Side-chain substitutions in a minibinder against peptide-methionine (R)-S-oxide reductase

The surface covered by the binder was a patch of loops and short stretches of strand on a eukaryotic peptide-methionine (R)-S-oxide reductase, where aromatic and sulfur-containing side chains lay among glycines and charged residues. The binder was a miniprotein of 93 residues. All structures and binding outcomes described here were computed predictions, not measurements.

Target sequence: MSSQTTNNNQTQSTVHVQKTEEEWRQELSPERYHILREKGTEMAGTGKYERHKDTGTYLCGACNAELYKSEHKFSSGCGWPAFYDALPNAVSRNVDTSHGMKRTEITCSNCGGHLGHVFQGEGWKFTPADERHCVNSLSLKFQKPDGTVDDSV

Starting binder sequence: QSILDYITIKIERKIDEDEEDGEEYFEIILTLIKDGKEFTAPMRIVIEEAPNNYGSLRWFLDYFGEQNPEITMEQMVELQERLKKKYEEAINQ

Folding the sequences together gives this model.
């Protein structure tokens, strides 16, 4: 893309990190690119963080923005990581009602990377809002309390 | 005719021997067999949490549809209704 010819000074971007898809493809492993940029879904039960219980912070696998705290992770019993809440302003929602089915995609607010979906009203009574962020492990990295980041897939 | 006639849904109750207390789960298997090609996708849902996991069925179908792009969006909607019905039957047995 040529330098900022669209003049975004008066129009707020929904993401803060602006890279071309070629740049993302070079920076991300093929597996992460497929999930984060092509909106892929990892196979249930295969994700690194599905049963992960360590204390720490889950980061966007593309841009390292903080997305979820381990305190908000819970066992939904379904084969993907589940969180009942995200950090403030960390994820964005994109609602799609095509064919009469409501689908609410969640993306990283910082880079637009696809995370997964949020489901509402499923009956999770121990949670304040009865929401479940269902997130691909490949969309995430994990940061330990000491600041070290596990970037492996 | 419809690609849906070539898709089977199987739901079985099983016990996870690797978990404390031998946790029960539904094993859900979608299989597409057409024109000599076979594709099978499994999923597990802990039975105690099954009433709270209807959204997971939809995401499972997202995966299945990504792997089988010949299935139209209208057919995916019907497949979702069939899967949901079998899931409800399994919960209520």
């Amino acid at each position: 893309m040529s330098s900022q010819t669209t003049n975004n000074n008066q129009t707020q971007s929904t993401v803060h990190v602006q890279k071309t898809e070629e740049e993302w493809r070079q920076e991300l492993s093929p597996e992460r690119y497929h999930i984060l940029r092509e909106k892929g879904t990892e196979m249930a039960g295969t994700g690194k963080y599905e049963r992960h219980k360590d204390t720490g912070t889950y980061l966007c696998g593309a841009c390292n923005a903080e997305l979820y705290k381990s305190e908000h992770k819970f066992s939904s019993g379904c084969g993907w990581p589940a969180f009942y809440d995200a950090l403030p302003n960390a994820v964005s929602r994109n609602v799609d009602t095509s064919h009469g089915m409501k689908r609410t995609e969640i993306t990283c607010s910082n880079c637009g990377g696809h995370l997964g979906h949020v489901f509402q009203g499923e009956g999770w009574k121990f949670t304040p809002a009865d929401e479940r962020h269902c997130v691909n492990s490949l969309s995430l990295k994990f940061q330990k309390p000491d600041g070290t980041v596990d970037d492996s897939v | 005719q419809s690609i849906l006639d070539y898709i089977t849904i199987k739901i079985e109750r099983k016990i996870d021997e690797d978990e404390e207390d031998g946790e029960e789960y539904f094993e859900i298997i979608l299989t597409l067999i057409k024109d000599g090609k076979e594709f099978t996708a499994p999923m597990r849902i802990v039975i105690e949490e099954a009433p709270n996991n209807y959204g997971s069925l939809r995401w499972f179908l997202d995966y299945f549809g990504e792997q089988n792009p010949e299935i139209t969006m209208e057919q995916m909607v019907e497949l979702q209704e069939r899967l949901k019905k079998k899931y409800e039957e399994a919960i209520n047995q």

In the starting model, the binder's first helix lay across target Thr41, Trp80, His117 and Arg132. Its third strand ran alongside target Gly77, and its second helix reached the loop bearing target His99 and Met101. Each mutant was made from the best design so far, termed the incumbent, and replaced it only if predicted to bind better.

Met73Asp altered a residue of the binder's second helix that rested against target His99. The substitution was a predicted gain for binding, and the mutant became the incumbent. Asp73 remained against the histidine, although binder Asn53 lost its hydrogen bond to target Arg132. A carboxylate may suit the polar imidazole ring better than methionine does, but no new bond appeared to confirm this.

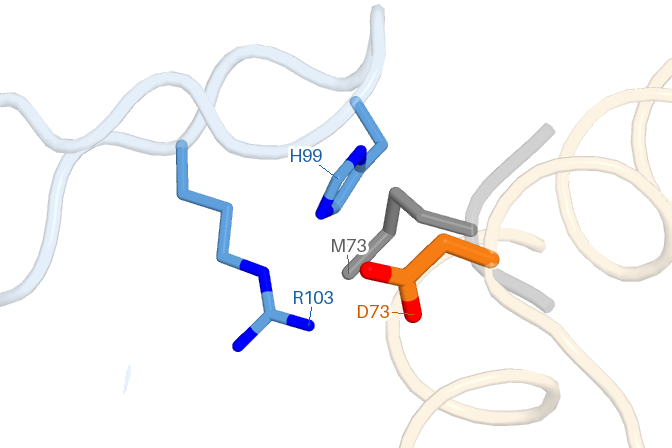
Met73Asp near target His99 and Arg103, with the old side chain in gray, the new one in orange and target residues in blue. Only one of the repeated predictions is pictured each time, with dashes for its possible hydrogen bonds; a bond that most other predictions lack is treated as absent in the text.

Glu19Arg reversed the charge of a binder loop residue that formed a salt bridge with target Arg51. The mutant's predicted binding paralleled that of the incumbent, which was retained. The bridge gave way to neighbouring positive charges, with small packing changes elsewhere. The pairing probably contributed little, as is common for salt bridges exposed to water.

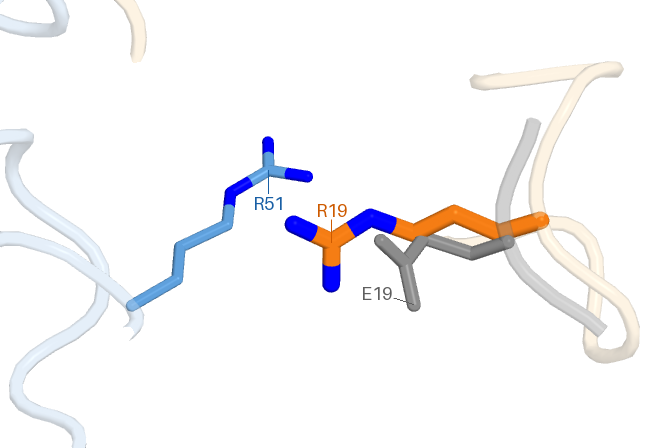
Glu19Arg beside target Arg51.

Glu74Gln removed a charge from the second helix, at a position with no steady target contact. Predicted target engagement was greatly reduced, and the mutant was discarded. It could not be placed on the target with confidence, so no contacts were available to explain the loss.

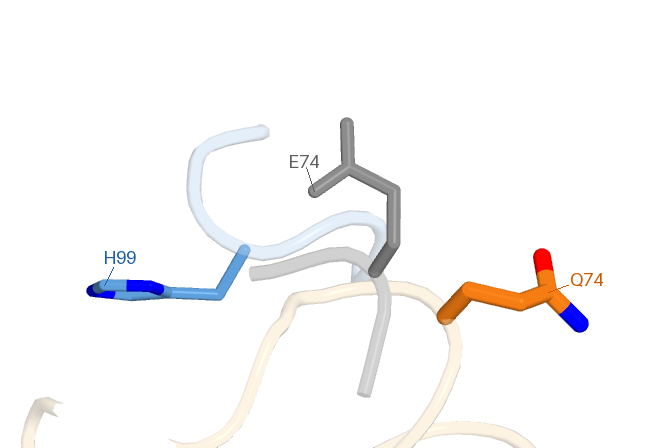
Glu74Gln, shown with target His99.

Arg58Ile replaced a first-helix residue that only grazed target Met101, Lys102 and Arg103. This was a computed gain for binding and was carried forward. Ile58 settled against target Met101 and Arg103. A compact hydrophobic group probably suited the methionine and the aliphatic stem of the arginine, and removing a positive charge near the latter may also have helped.

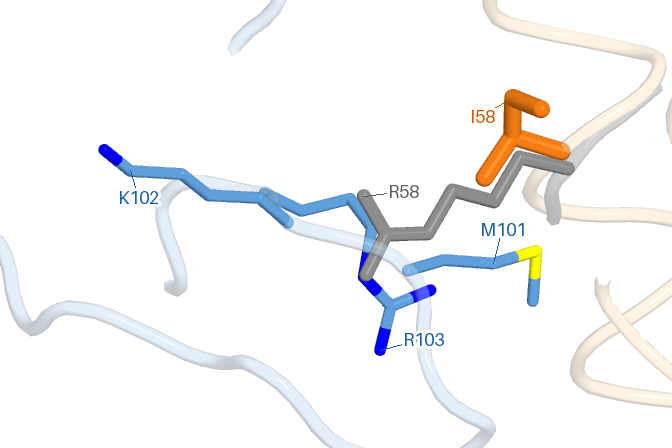
Arg58Ile with target Met101, Lys102 and Arg103.

Met76Phe placed an aromatic ring in the second helix, where the methionine had leaned on target His99. In predicted binding the mutant matched the incumbent, and it was not kept. Phe76 reached target Met101 as well as His99, while binder Asp73 lost contact with target Gly100, so the changes may have offset one another.

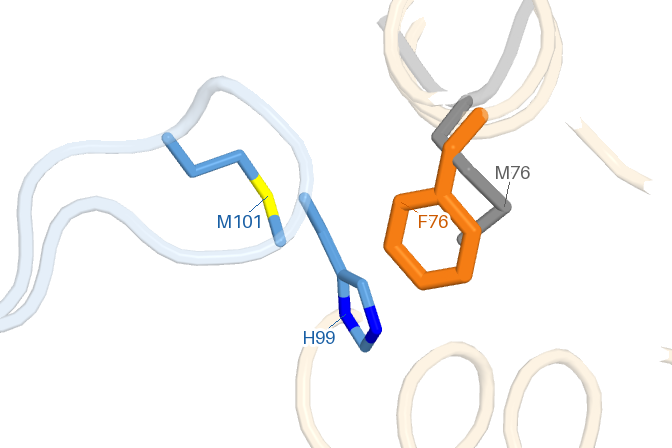
Met76Phe near target His99 and Met101.

Trp59Met removed a large ring from the first helix that lay among target Thr41, Trp80, Gly116, Cys134, Val135 and Asn136. Modelled engagement was comparable to the incumbent's, and the tryptophan stayed. Met59 touched target Trp80, His117, Phe119 and Cys134. Elsewhere, binder Pro51 took over from Glu49 and Asn52 against target Trp124, and binder Glu23 formed a salt bridge with target Arg51. These adjustments may have compensated, or the ring may have contributed less than its size suggested.

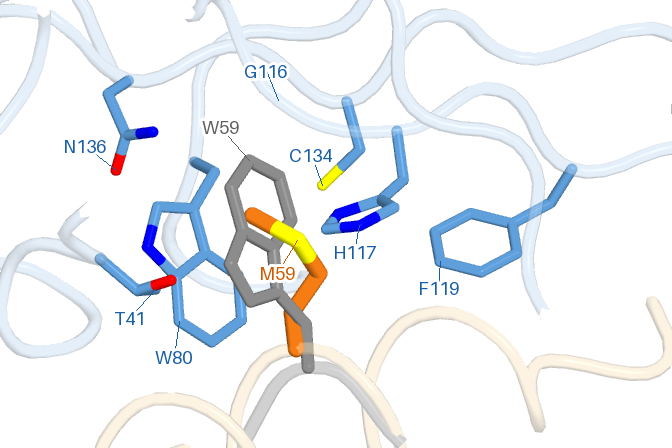
Trp59Met among target residues including Thr41, Trp80, His117, Phe119 and Cys134.

Ile33Asn introduced a polar side chain into the binder's second strand, where the isoleucine had no persistent contact with the target. It was predicted to be binding-neutral and was set aside. Asn33 likewise lay outside the interface, which probably accounted for the tolerance.

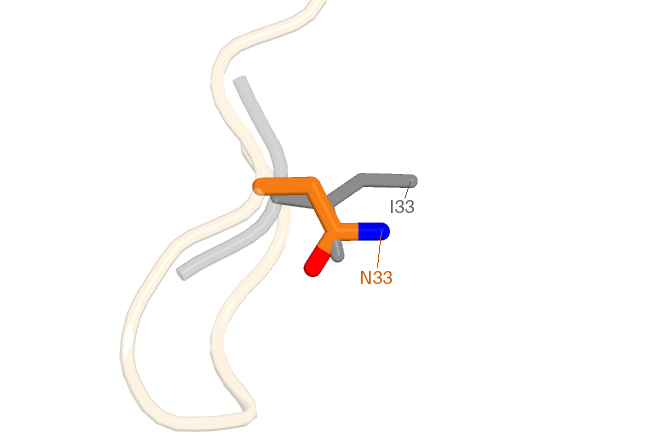
Ile33Asn, with no target residue close enough to be drawn.

Ile58Asp put a negative charge where the binder's isoleucine lay against target Met101 and Arg103. The mutant was predicted to underperform the incumbent by a wide margin, and Ile58 was retained. Asp58 touched the same residues but formed no salt bridge with the arginine, and binder Glu49 and Asn53 lost their contacts with target Ser76. Since isoleucine surpassed side chains of either charge, hydrophobic packing seemed to matter more here than charge complementarity.

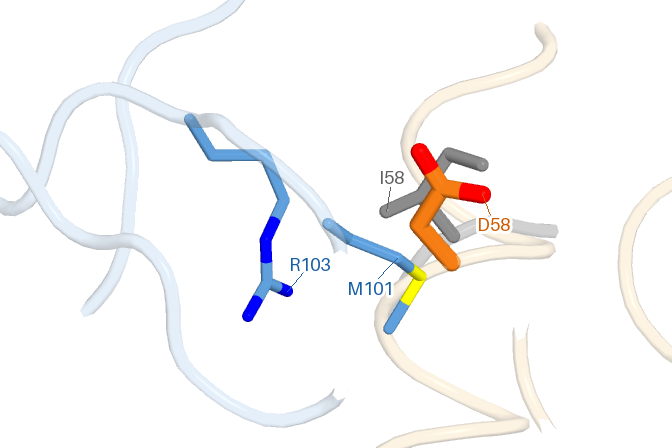
Ile58Asp beside target Met101 and Arg103.

Gln80Tyr enlarged a second-helix residue that touched target Met101. Its computed effect was improved engagement, and the mutant became the incumbent. Binder Tyr80 kept the methionine contact, and binder Asp62 gained one with target His99. Aromatic rings pack favorably against methionine, and tyrosine probably offered a broader, less polar surface than glutamine.

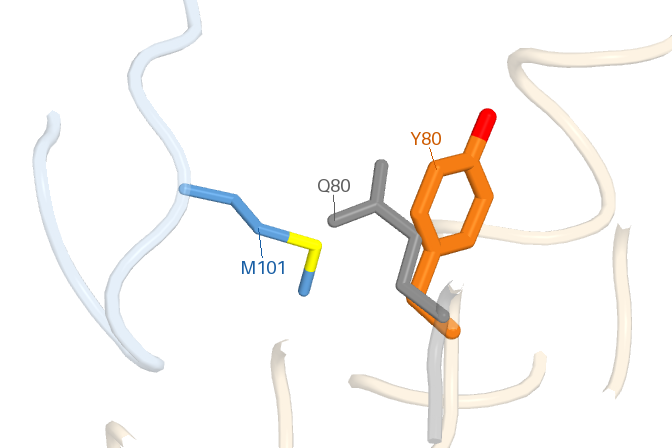
Gln80Tyr beside target Met101.

Ile45Thr made a third-strand residue smaller and more polar, at a position that merely brushed target Gly77. It was a large predicted loss for binding and was rejected. Thr45 made only glancing contact with target Ser76 and Gly77, but the backbone hydrogen bond to Gly77 passed from binder Val46 to Arg44, and binder Met43 left target Trp80. The isoleucine may therefore have served to hold the strand in position.

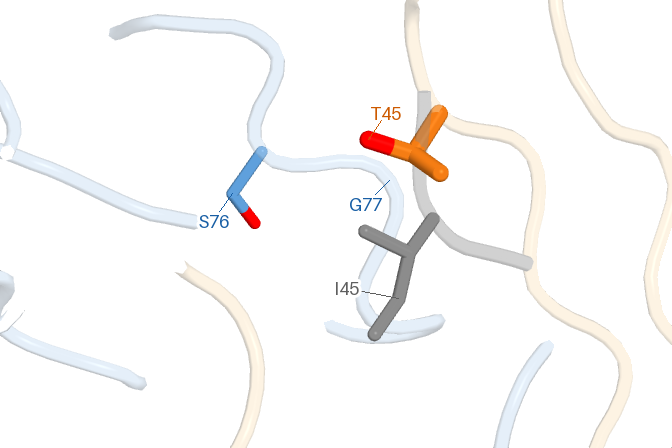
Ile45Thr near target Ser76 and Gly77, with the old binder superimposed on the new pose.

Asn52Ala shortened a first-helix residue that hydrogen-bonded to the backbone of target Glu122 and Gly123 and lay against Gly123 and Trp124. Predicted binding was on a par with the incumbent, which stood. Ala52 lacked those bonds but touched target Glu122 and Trp124. The bonds may have been worth little more than those the amide could make with water.

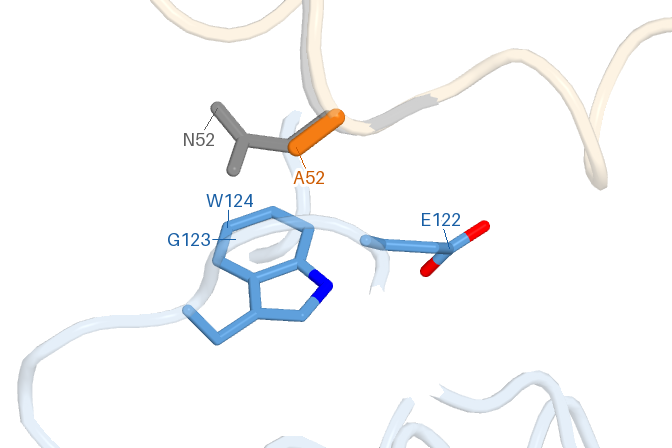
Asn52Ala with target Glu122, Gly123 and Trp124.

Trp59Pro replaced the binder tryptophan, which in this incumbent hydrogen-bonded to target His117 and sat among residues including target Thr41, Trp80, Phe119 and Cys134. Computed engagement remained about the same, and the substitution was not adopted. Pro59 kept contact only with target Trp80 and Phe119, while binder Leu61 reached target Met101. Methionine had also touched both aromatic residues, so modest nonpolar contact may have sufficed. The contacts did not explain why a residue that usually disrupts helices was tolerated.

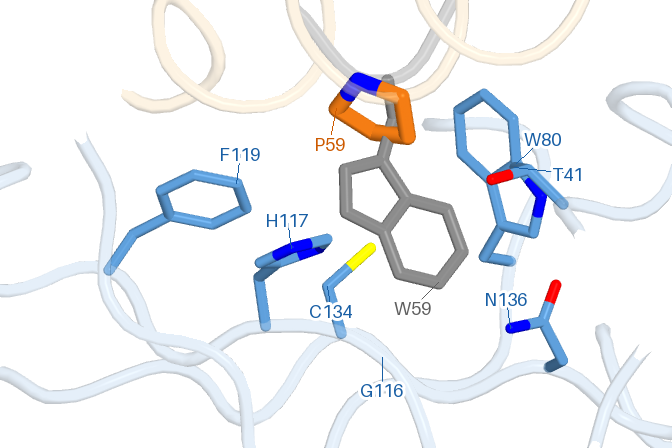
Trp59Pro among target residues including Thr41, Trp80, His117, Phe119 and Cys134.

Gly65Pro changed a position farther along the same helix that had no stable contact with the target. It was a large loss for predicted binding, and the glycine was kept. Pro65 touched target His99, but binder Asp62 lost that contact and binder Trp59 lost its hydrogen bond to target His117, although new hydrogen bonds formed elsewhere. Proline lacks a backbone amide hydrogen and may have distorted the helix at this point.

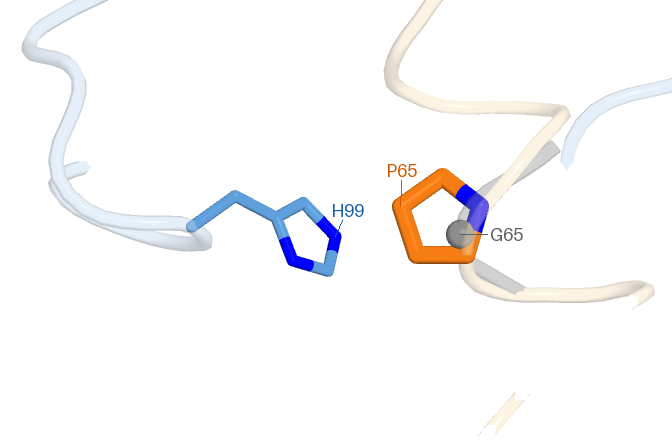
Gly65Pro near target His99.

Glu49Tyr exchanged an acid for an aromatic residue early in the first helix, against target Ser76 and Trp124. The mutant's expected binding paralleled the incumbent's, and it was not carried forward. Tyr49 had the same partners, suggesting that neither the charge nor the ring offered a particular advantage.

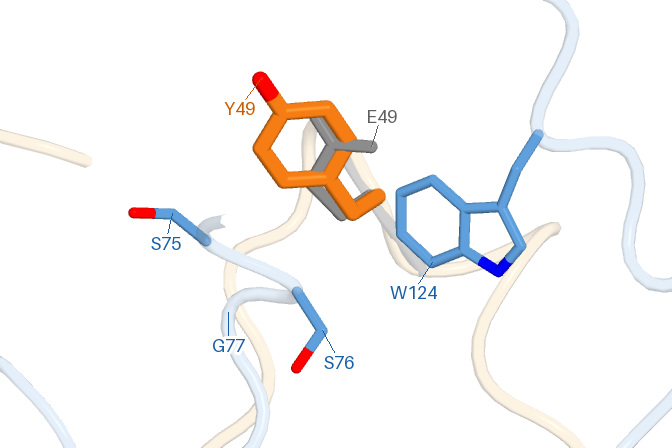
Glu49Tyr with target Ser75, Ser76, Gly77 and Trp124.

Phe60Met altered a first-helix residue in marginal contact with target Trp80. The effect on modelled engagement was negligible, leaving the incumbent in place. Met60 was equally marginal, and binder Asp62 lost its contact with target His99. Either hydrophobic side chain appeared adequate.

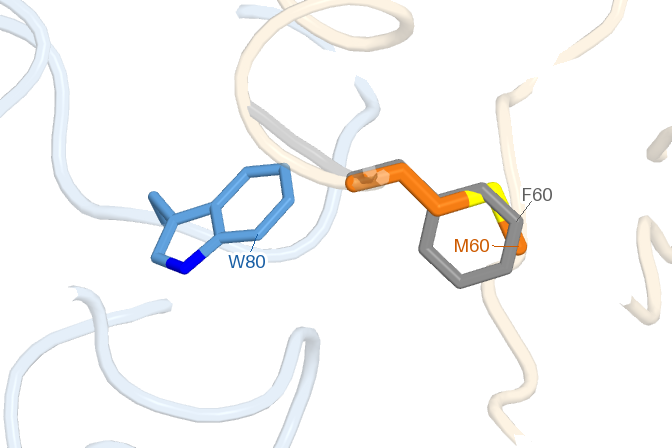
Phe60Met near target Trp80.

Ser56Tyr introduced bulk into the first helix, where the serine touched target Cys78 and hydrogen-bonded to target Arg132. The substitution was a large predicted loss for binding and was discarded. Tyr56 lay against target Cys78 and Trp80, but the bond to the arginine was gone. The site probably favored a small polar group, and a hydroxyl at the far end of a ring could not stand in for that of serine.

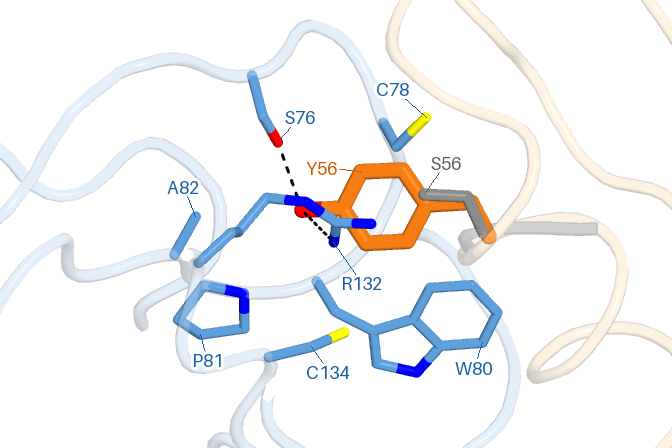
Ser56Tyr among target residues including Ser76, Cys78, Trp80, Arg132 and Cys134.

Val46Leu lengthened the third-strand residue that rested on target Gly77 and shared a backbone hydrogen bond with it. Predicted binding was level with the incumbent, so the valine remained. Leu46 preserved both interactions, consistent with a contact that depended mainly on the backbone.

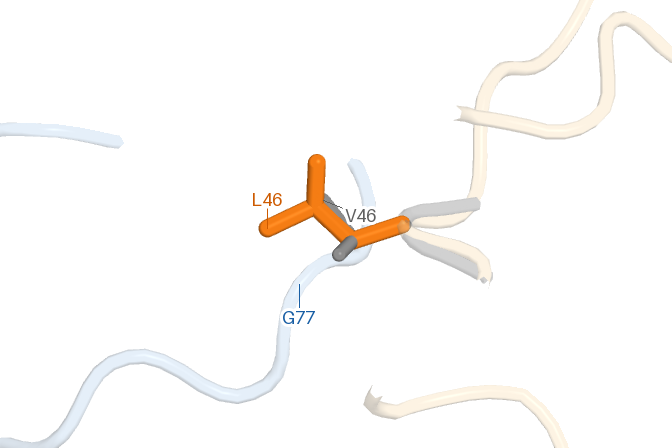
Val46Leu beside target Gly77.

Arg44Thr removed a charge from the same strand, where the arginine skimmed target Gly77, Cys78 and Gly79. Computed engagement was comparable, and the incumbent was unchanged. Thr44 touched that loop just as lightly, so the side chain probably contributed little in either form.

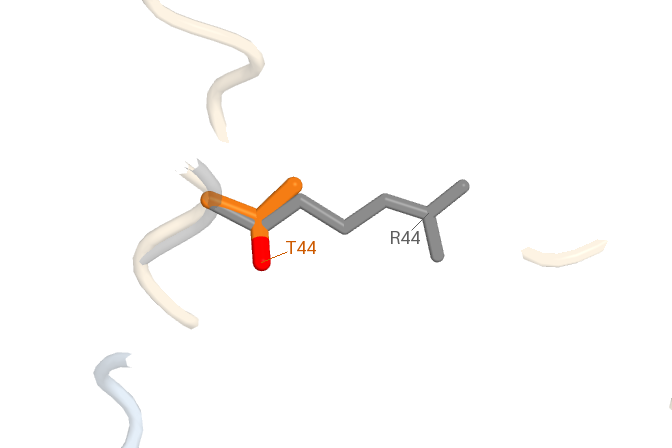
Arg44Thr, with no target residue near enough to be drawn.

The best design overall was Arg58Ile/Met73Asp/Gln80Tyr. It was predicted to bind far better than the starting design, and its interface was modelled with confidence.

Final binder sequence: QSILDYITIKIERKIDEDEEDGEEYFEIILTLIKDGKEFTAPMRIVIEEAPNNYGSLIWFLDYFGEQNPEITDEQMVELYERLKKKYEEAINQ

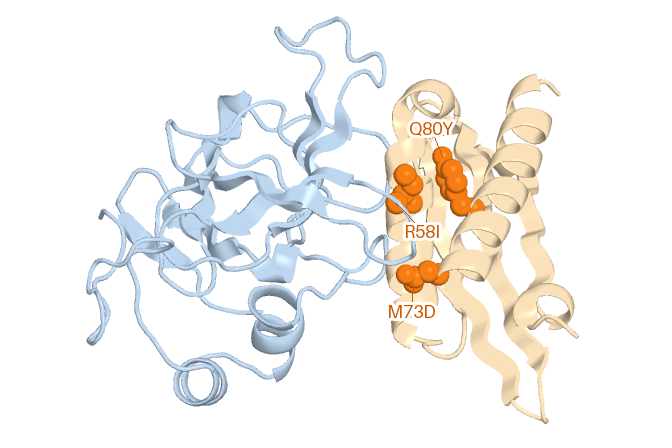
The whole final complex, with the target in pale blue, the binder in pale orange and the side chains that differ from the start as orange spheres.

Taken together, the predictions favored a binder fitted closely to the target segment from His99 to Arg103. This meant a hydrophobic side chain at binder position 58 against target Met101 and Arg103, an aromatic one at 80 against the same methionine, and aspartate at 73 beside target His99. Elsewhere they favored a small hydrogen-bonding residue at binder position 56, facing target Arg132, and isoleucine at 45, which appeared to support the backbone pairing of binder position 46 with target Gly77.

Binder Trp59 was extensively packed yet replaceable, and positions 19, 33, 44, 46, 49, 52, 60 and 76 accepted the alternatives tried. Binder Asp62, Tyr63 and Glu66 covered target Thr41, with Asp62 also forming a salt bridge to target Arg103, but their importance went untested. The predictions weighed against a charge at binder position 58, especially aspartate, and against a bulky ring at 56, threonine at 45, proline at 65 and, for reasons the contacts did not reveal, glutamine in place of Glu74.